# Interface mutations in a minibinder against a GntR family regulator

Target, a GntR family transcriptional regulator from Streptomycetaceae: MTVSQDDPRSAYEQVADDLRRRIASGALKAGQRLDGNAKMAERYGVAPMTIRHALDILRREQLIVSQQGRGTFVASDPVFADSAEEASTMADELGEIKAALELINSRLDRLETQVRERP

Starting minibinder, 90 residues: SSPEELAREAMRRFFGSEEEGGRYLAEAAKDPVKAYEFARFLLDEFLEADEEEADEIEALVEYVISKLEDEEAIRTWRRVLRVMRALRAQ

Backbone model:
């Protein structure tokens, strides 16, 4: 599915609606892990923040749960999703922070090299 | 336009509203993973931005720096701003 420019809804609303329908129909099953934001952004033809925004909507509706370092999952019982435990350990959280920092540092390193080596 | 209005415009552009942008940034202020992911996102947007969007993005980066609580996140975001400015100076 791709986001329509002619739809009066914003891009993130269109993505959220599509995902909500897939969860309701069972095309995305309870407990199923969702694709990463980059893959979903590519599939829907939108920016990654559009995907993140749509997922935040679904998370507020308790249709999905996120576990830092492990991904985003369809809620096992959407009506009772608040019982989902964030049992991630401190080590898992530190690992996520380190990974996120490495990605931005790598990006910055490349850009700083480009600035320095301009012809 | 003032730095505050430029940052609001960026929030409207990237989140659909100032309110949604503000909610996201409040979470990012307390979550270094969100802060680092957002920095990378803004760098990608900046690289494809026209002059007006670049002004808006830089103003938003300055705004985020003022809200961050983690010292390493603050240092990383200041590095982001320096890179953006260096790229524009060329």
């Amino acid at each position: 599915m791709t986001v329509s420019q002619d739809d009066p809804r914003s891009a993130y609303e269109q993505v959220a609606d599509d995902l909500r329908r897939r969860i309701a129909s069972g095309a995305l099953k309870a407990g199923q892990r969702l694709d990463g934001n980059a893959k979903m952004a590519e599939r829907y033809g939108v920016a990654p923040m559009t995907i993140r925004h749509a997922l935040d909507i679904l998370r507020r509706e308790q249709l999905i749960v996120s576990q830092q370092g492990r991904g985003t999952f369809v809620a096992s019982d959407p009506v009772f999703a608040d019982s989902a435990e964030e049992a991630s350990t401190m080590a898992d959280e530190l690992g996520e922070i380190k990974a996120a920092l490495e990605l931005i540092n790598s990006r910055l390193d490349r850009l700083e090299t480009q600035v320095r080596e301009r012809p | 336009s003032s730095p505050e209005e430029l940052a609001r415009e960026a929030m409207r552009r990237f989140f659909g509203s100032e309110e949604e942008g503000g909610r996201y940034l409040a979470e990012a202020a307390k979550d270094p993973v969100k802060a680092y992911e957002f920095a990378r996102f803004l760098l990608d947007e900046f690289l494809e931005a026209d002059e007006e969007e670049a002004d808006e993005i830089e103003a938003l980066v300055e705004y985020v720096i003022s809200k961050l609580e983690d010292e390493e996140a603050i240092r990383t975001w200041r590095r982001v701003l320096r890179v953006m400015r260096a790229l524009r100076a060329q």

The site comprised two mostly helical regions of the target. One included Ser10 to Tyr12, Pro48, Met49, Arg52, His53, Asp56 and Arg60. The other ran from Ile97 to Arg118, with aliphatic residues such as Leu101, Ile104, Leu108 and Leu111 interspersed with the charged Arg107, Asp109 and Glu112.

All structures and binding outcomes here were computed by a model, not measured. Each candidate was made from, and compared with, the best design so far, termed the incumbent.

## The binder's helical framework

Candidate 1 introduced F15Q+E37Q in binder helices 1 and 3. The starting design had no reliably modelled binding mode, so none of its residues could be assigned target partners. Predicted affinity fell. The candidate could not be placed reliably either, leaving no contacts to explain the result.

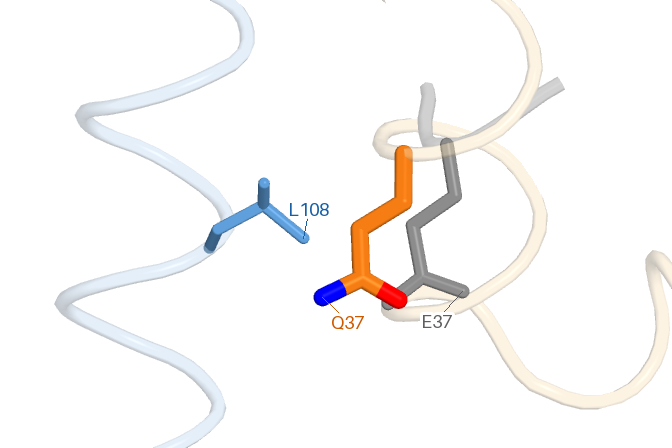
E37Q near target Leu108, with the old binder superposed on the new pose; the old side chain is gray, the new one orange and the target blue. Throughout, dashed lines are the polar contacts of just the one model drawn; the text counts only contacts that most of the models share.

Candidate 2 made L43T+E72R, replacing a leucine in helix 3 with a smaller, polar residue and reversing a charge in helix 5. The pair was computed to be unfavorable. The binder's position remained uncertain, as did the cause.

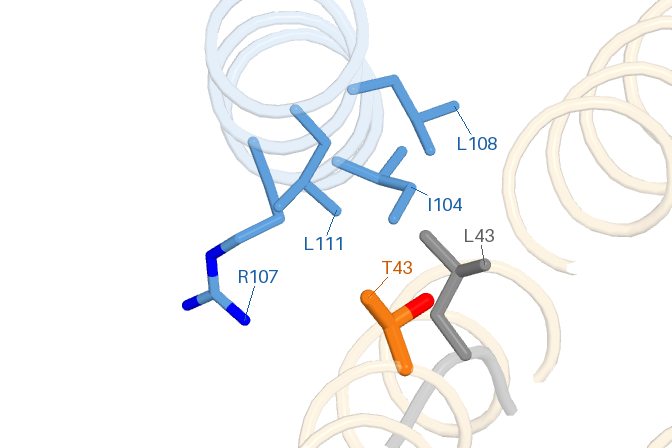
L43T with target Ile104, Arg107, Leu108 and Leu111.

Candidate 3, Y24Q+Y36E, exchanged tyrosines in helices 2 and 3 for an amide and an acid. The predicted effect was negative. Losing aromatic surface may have mattered, but no dependable complex was available to support that inference.

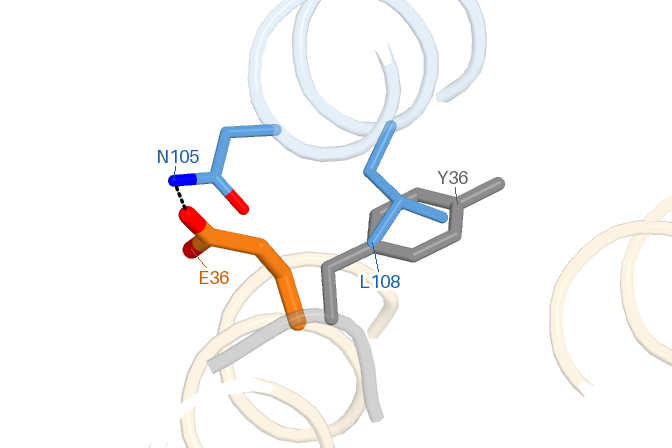
Y36E with target Asn105 and Leu108, the old binder superposed on the new pose.

Candidate 4, R79L+L87V, removed a positive charge and shortened an aliphatic side chain in helix 5. It gave a predicted loss, again without interpretable contacts, and the starting design remained the incumbent.

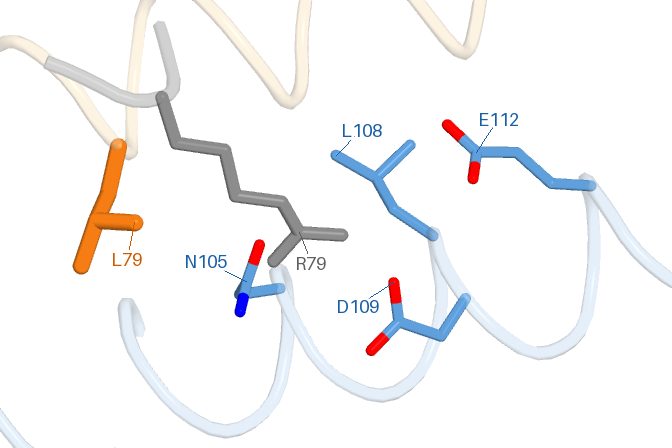
R79L with target Asn105, Leu108, Asp109 and Glu112.

## Binder helix 3 and the target's charged residues

Candidate 5 combined V33G+K34L+R40D in helix 3, removing a branched side chain, neutralizing a lysine and turning an arginine into an acid. Predicted affinity rose, and this design became the incumbent. A defined binding mode emerged, in which binder Asp40 formed salt bridges with target Arg52 and Arg107 and a backbone hydrogen bond to Arg107. Binder Gly33 only grazed target Arg60, Ile97 and Ala100, while binder Leu34 made marginal contact with target His53, Asp56 and Arg60. An acid plausibly suited a position between arginines that would have repelled the original residue, although R40D was not tested alone.

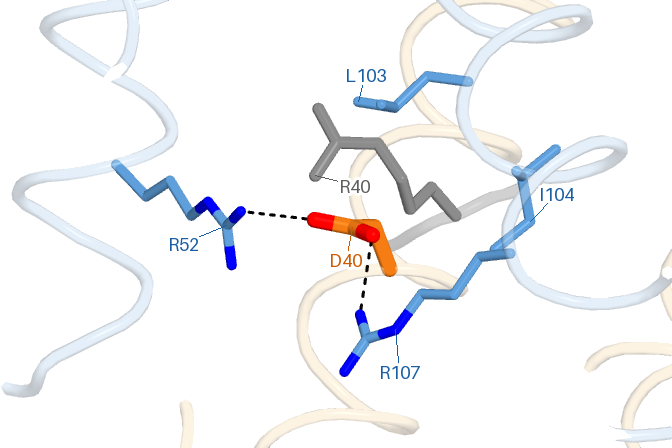
R40D with target Arg52, Leu103, Ile104 and Arg107.

Candidate 6, G33E+D44Q, altered the new glycine and binder Asp44, a salt-bridge partner of target Arg107. The predicted loss was large, and the binding mode was no longer defined. Glutamine lacked the charge to pair with Arg107, and glutamate may have fitted poorly beside target Ile97 and Ala100.

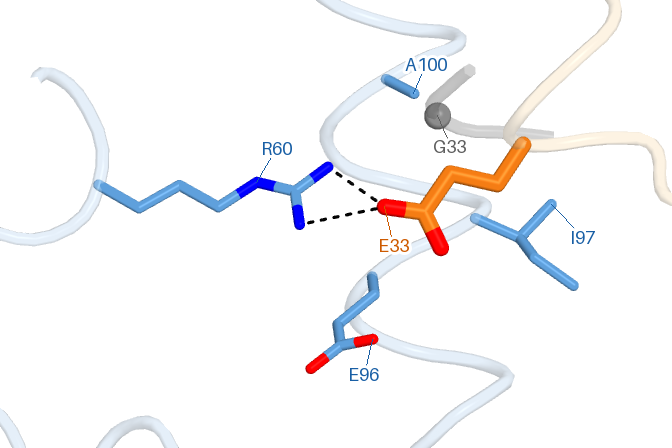
G33E with target Arg60, Glu96, Ile97 and Ala100.

Candidate 7 carried E37Y+F38M. Binder Glu37 had lain near the similarly charged target Asp56, and binder Phe38 had rested against target Met49. These mutations were expected to reduce affinity. No reliable complex resulted, so removing the acid was not sufficient here; the bulk of tyrosine or altered packing at Met49 may have offset any benefit.

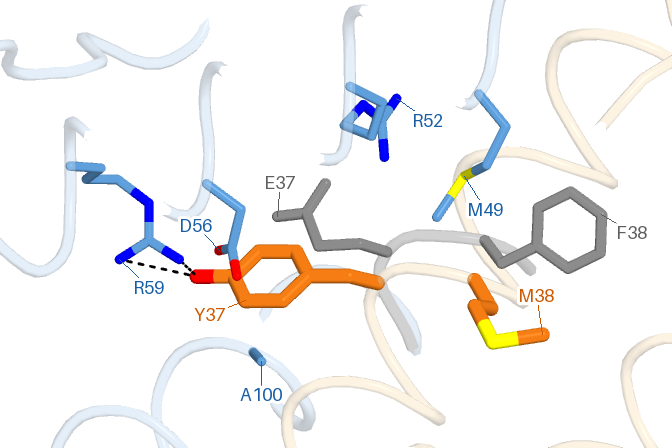
E37Y+F38M with target Met49, Arg52, Asp56, Arg59 and Ala100.

## Contacts across both target regions

Candidate 8 made Y24D+R79K. Binder Tyr24, in helix 2, had lain against target Met49 and His53. Binder Arg79, in helix 5, had hydrogen-bonded to target Asn105, contacted Leu108 and formed salt bridges with Asp109 and Glu112. Predicted affinity fell sharply, and the binder's placement became uncertain. Aspartate was probably a poor substitute for an aromatic ring, and lysine, despite its charge, may not have spanned the partners reached by arginine's broad guanidinium group.

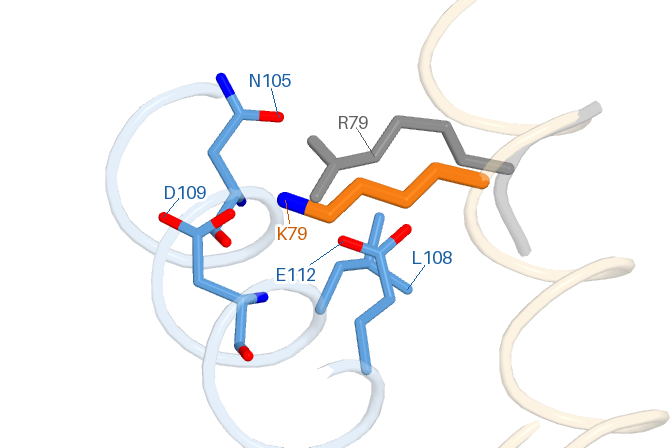
R79K, superposed on the incumbent's pose, with target Asn105, Leu108, Asp109 and Glu112.

Candidate 9 introduced E20Q+E37K+A86K. Binder Glu20, in helix 2, had touched target Ser10 and hydrogen-bonded to the Ala11 backbone; Glu37 had faced target Asp56; and Ala86, in helix 5, had contacted target Val115. The combination was computed to be unfavorable. Gln20 kept the hydrogen bond and packed against Ala11, Lys86 still met Val115, and Lys37 formed a salt bridge with Asp56. Binder Leu43 also gained contact with target Ile104. However, binder Asp40 lost its salt bridge to target Arg52, and binder Phe14 lost its backbone hydrogen bond with target Met49. These losses may have outweighed the new ion pair.

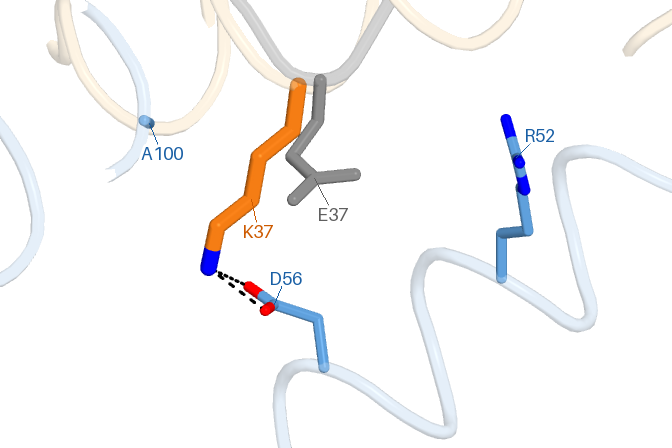
E37K with target Arg52, Asp56 and Ala100.

Candidate 10 combined D40L+E72D+V83Y. Binder Asp40 had bridged the target arginines, while in helix 5 Glu72 had touched target Leu101 and Val83 had nestled against target Leu108, Leu111 and Glu112. The predicted effect was strongly negative, with no dependable complex. Leucine could not supply the salt bridges, and tyrosine may have crowded the space occupied by valine, but the contributions could not be separated.

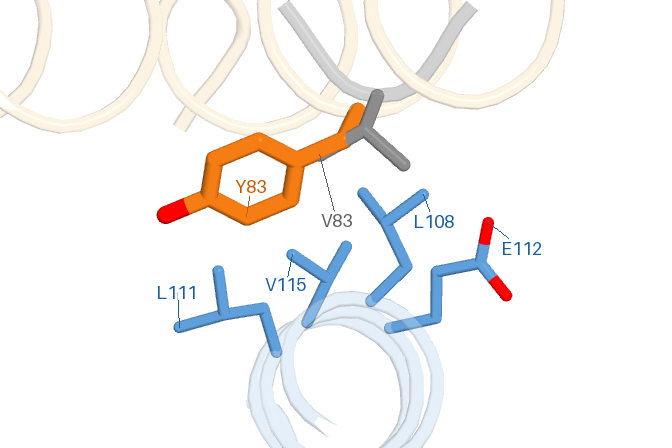
V83Y with target Leu108, Leu111, Glu112 and Val115.

Candidate 11, D31S+R79K, changed binder Asp31, a loop residue paired with target Arg60, along with Arg79 and its polar network. A large predicted loss followed, and the binding mode was unresolved. Its resemblance to candidate 8 cast suspicion on lysine, although losing the Arg60 salt bridge was also a plausible cause.

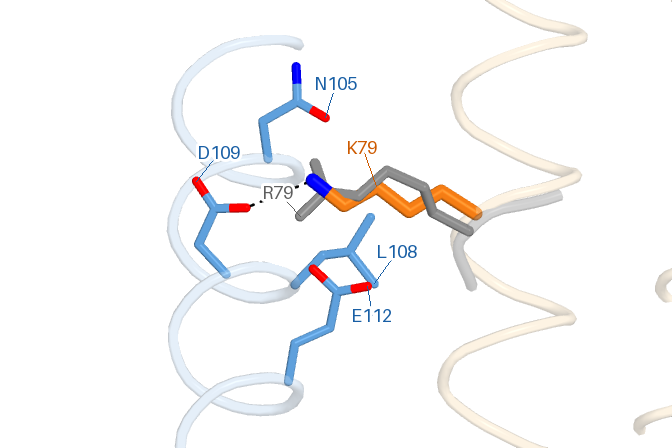
R79K with target Asn105, Leu108, Asp109 and Glu112.

Candidate 12 carried F15Y+Q90D. Binder Phe15 had packed against target Met49, and the terminal Gln90 had brushed target Gln114, Val115 and Arg118. The pair was expected to reduce affinity greatly, and the binder could not be positioned reliably. The added hydroxyl may have been poorly accommodated near Met49, but the earlier contacts did not clearly explain so large an effect.

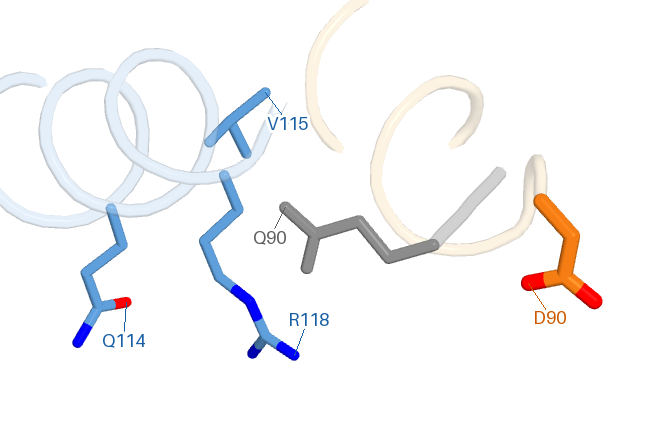
Q90D, superposed on the incumbent's pose, with target Gln114, Val115 and Arg118.

Candidate 13, R23A+R79L, replaced binder Arg23, which had touched target Ser10 from helix 2, and Arg79, the partner of target Asp109 and Glu112. Predicted affinity dropped steeply, leaving no well-defined complex. Leucine could offer packing but no side-chain hydrogen bonds or ion pairs, which probably mattered here. Position 79, however, was never mutated alone.

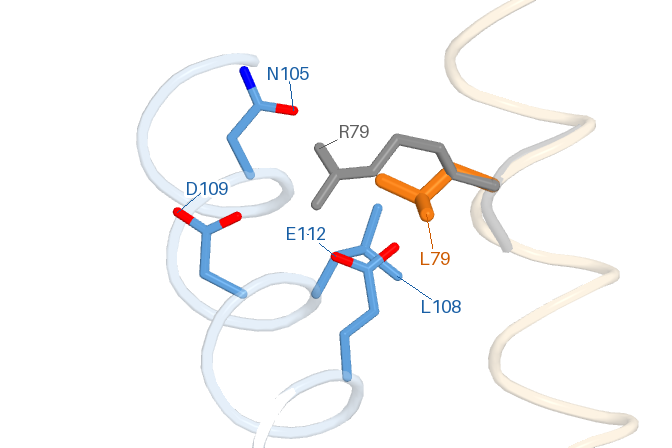
R79L, superposed on the incumbent's pose, with target Asn105, Leu108, Asp109 and Glu112.

## The middle of binder helix 3

Candidate 14 made D31N+Y36F+A39P. Binder Asp31 had paired with target Arg60, Tyr36 had covered target Ile97, Ala100, Leu101 and Ile104, and Ala39 had also met Ile104. The set was computed to be highly unfavorable, and no new contacts could be assigned. Proline may have distorted the helix, though the lost charge or hydroxyl could also have contributed.

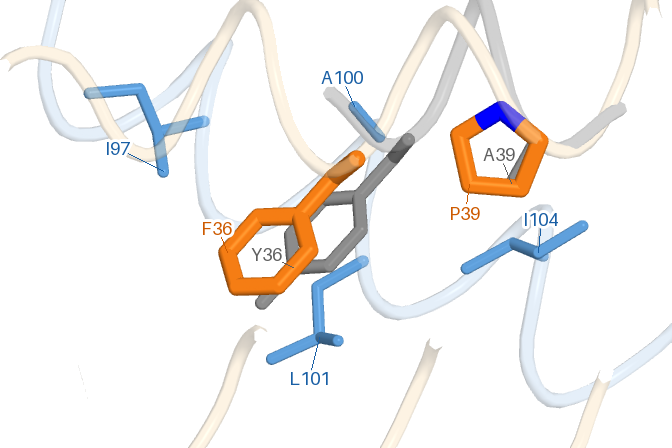
Y36F+A39P with target Ile97, Ala100, Leu101 and Ile104.

Candidate 15 introduced E37N+V64T. Binder Glu37 had sat close to target Asp56, whereas Val64, in helix 4, had no persistent target contact. The predicted gain was large, and both mutations were carried forward. Asn37 hydrogen-bonded to target Arg52, binder Leu34 now packed against target Asp56, and Thr64 still lacked a steady partner. A short, neutral amide probably relieved the repulsion without tyrosine's bulk or lysine's positive charge near Arg52. Glutamine had been tried only in the starting design, alongside F15Q and with Arg40 still present, so it offered no clean comparison. An indirect contribution from V64T remained possible.

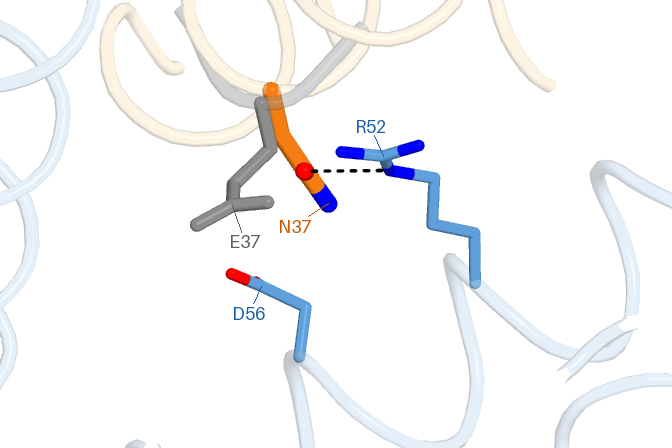
E37N with target Arg52 and Asp56.

Candidate 16 carried F38L+W77L. Binder Phe38 had contacted target Met49, and Trp77, in helix 5, had no consistent target partner. The predicted effect was positive, making this the incumbent. Leu38 retained the Met49 contact, and Leu77 acquired no steady one. Binder Leu34 lost its packing with target Asp56, Asp44 a salt bridge with target Arg52, and Thr76 its contact with target Ile104. The contacts therefore did not explain the gain, which might have reflected packing within the binder.

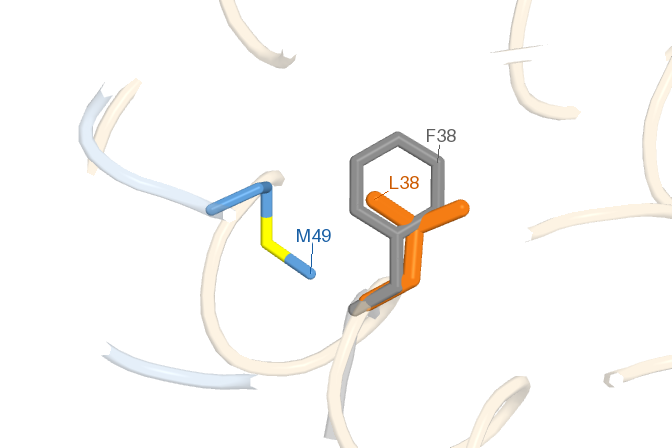
F38L with target Met49.

## The assembled interface

Candidate 16 was the best design overall. It carried V33G+K34L+E37N+F38L+R40D+V64T+W77L and had a confidently modelled interface, with a large predicted gain in affinity over the start.

Final sequence: SSPEELAREAMRRFFGSEEEGGRYLAEAAKDPGLAYNLADFLLDEFLEADEEEADEIEALVEYTISKLEDEEAIRTLRRVLRVMRALRAQ

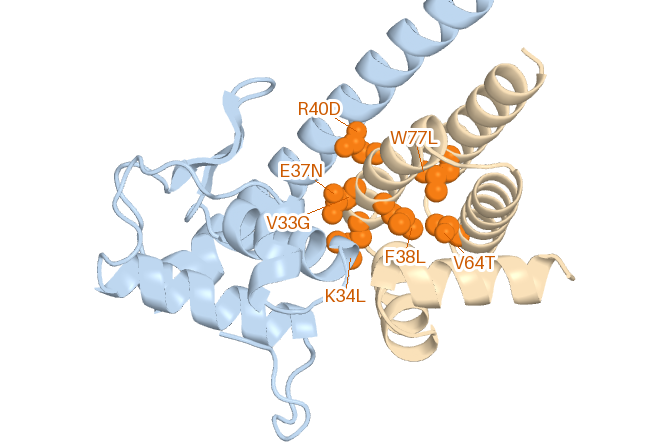
The final complex, with the target in pale blue, the binder in pale orange and side chains that differ from the start as orange spheres.

The predictions favored a binder whose helix 3 joined the two target regions, with an acid at position 40 between target Arg52 and Arg107 and a short, neutral amide at 37. Favored designs also kept acids at 31 and 44, facing target Arg60 and Arg107, and arginine at 79, facing target Asn105, Asp109 and Glu112. For packing, they placed binder Phe15, Tyr24, Leu38 and Phe41 around target Met49, and binder Tyr36, Ala39, Leu43, Val80, Val83 and Leu87 along the target stretch from Ile97 to Val115.

The predictions disfavored designs with arginine or leucine at binder position 40, charge or aromatic bulk at 37, glutamate at 33, tyrosine at 15 or 83, or proline within helix 3, as well as those lacking Tyr24, Asp31, Asp44 or Arg79. Because every candidate combined mutations, these single-position preferences remained inferences.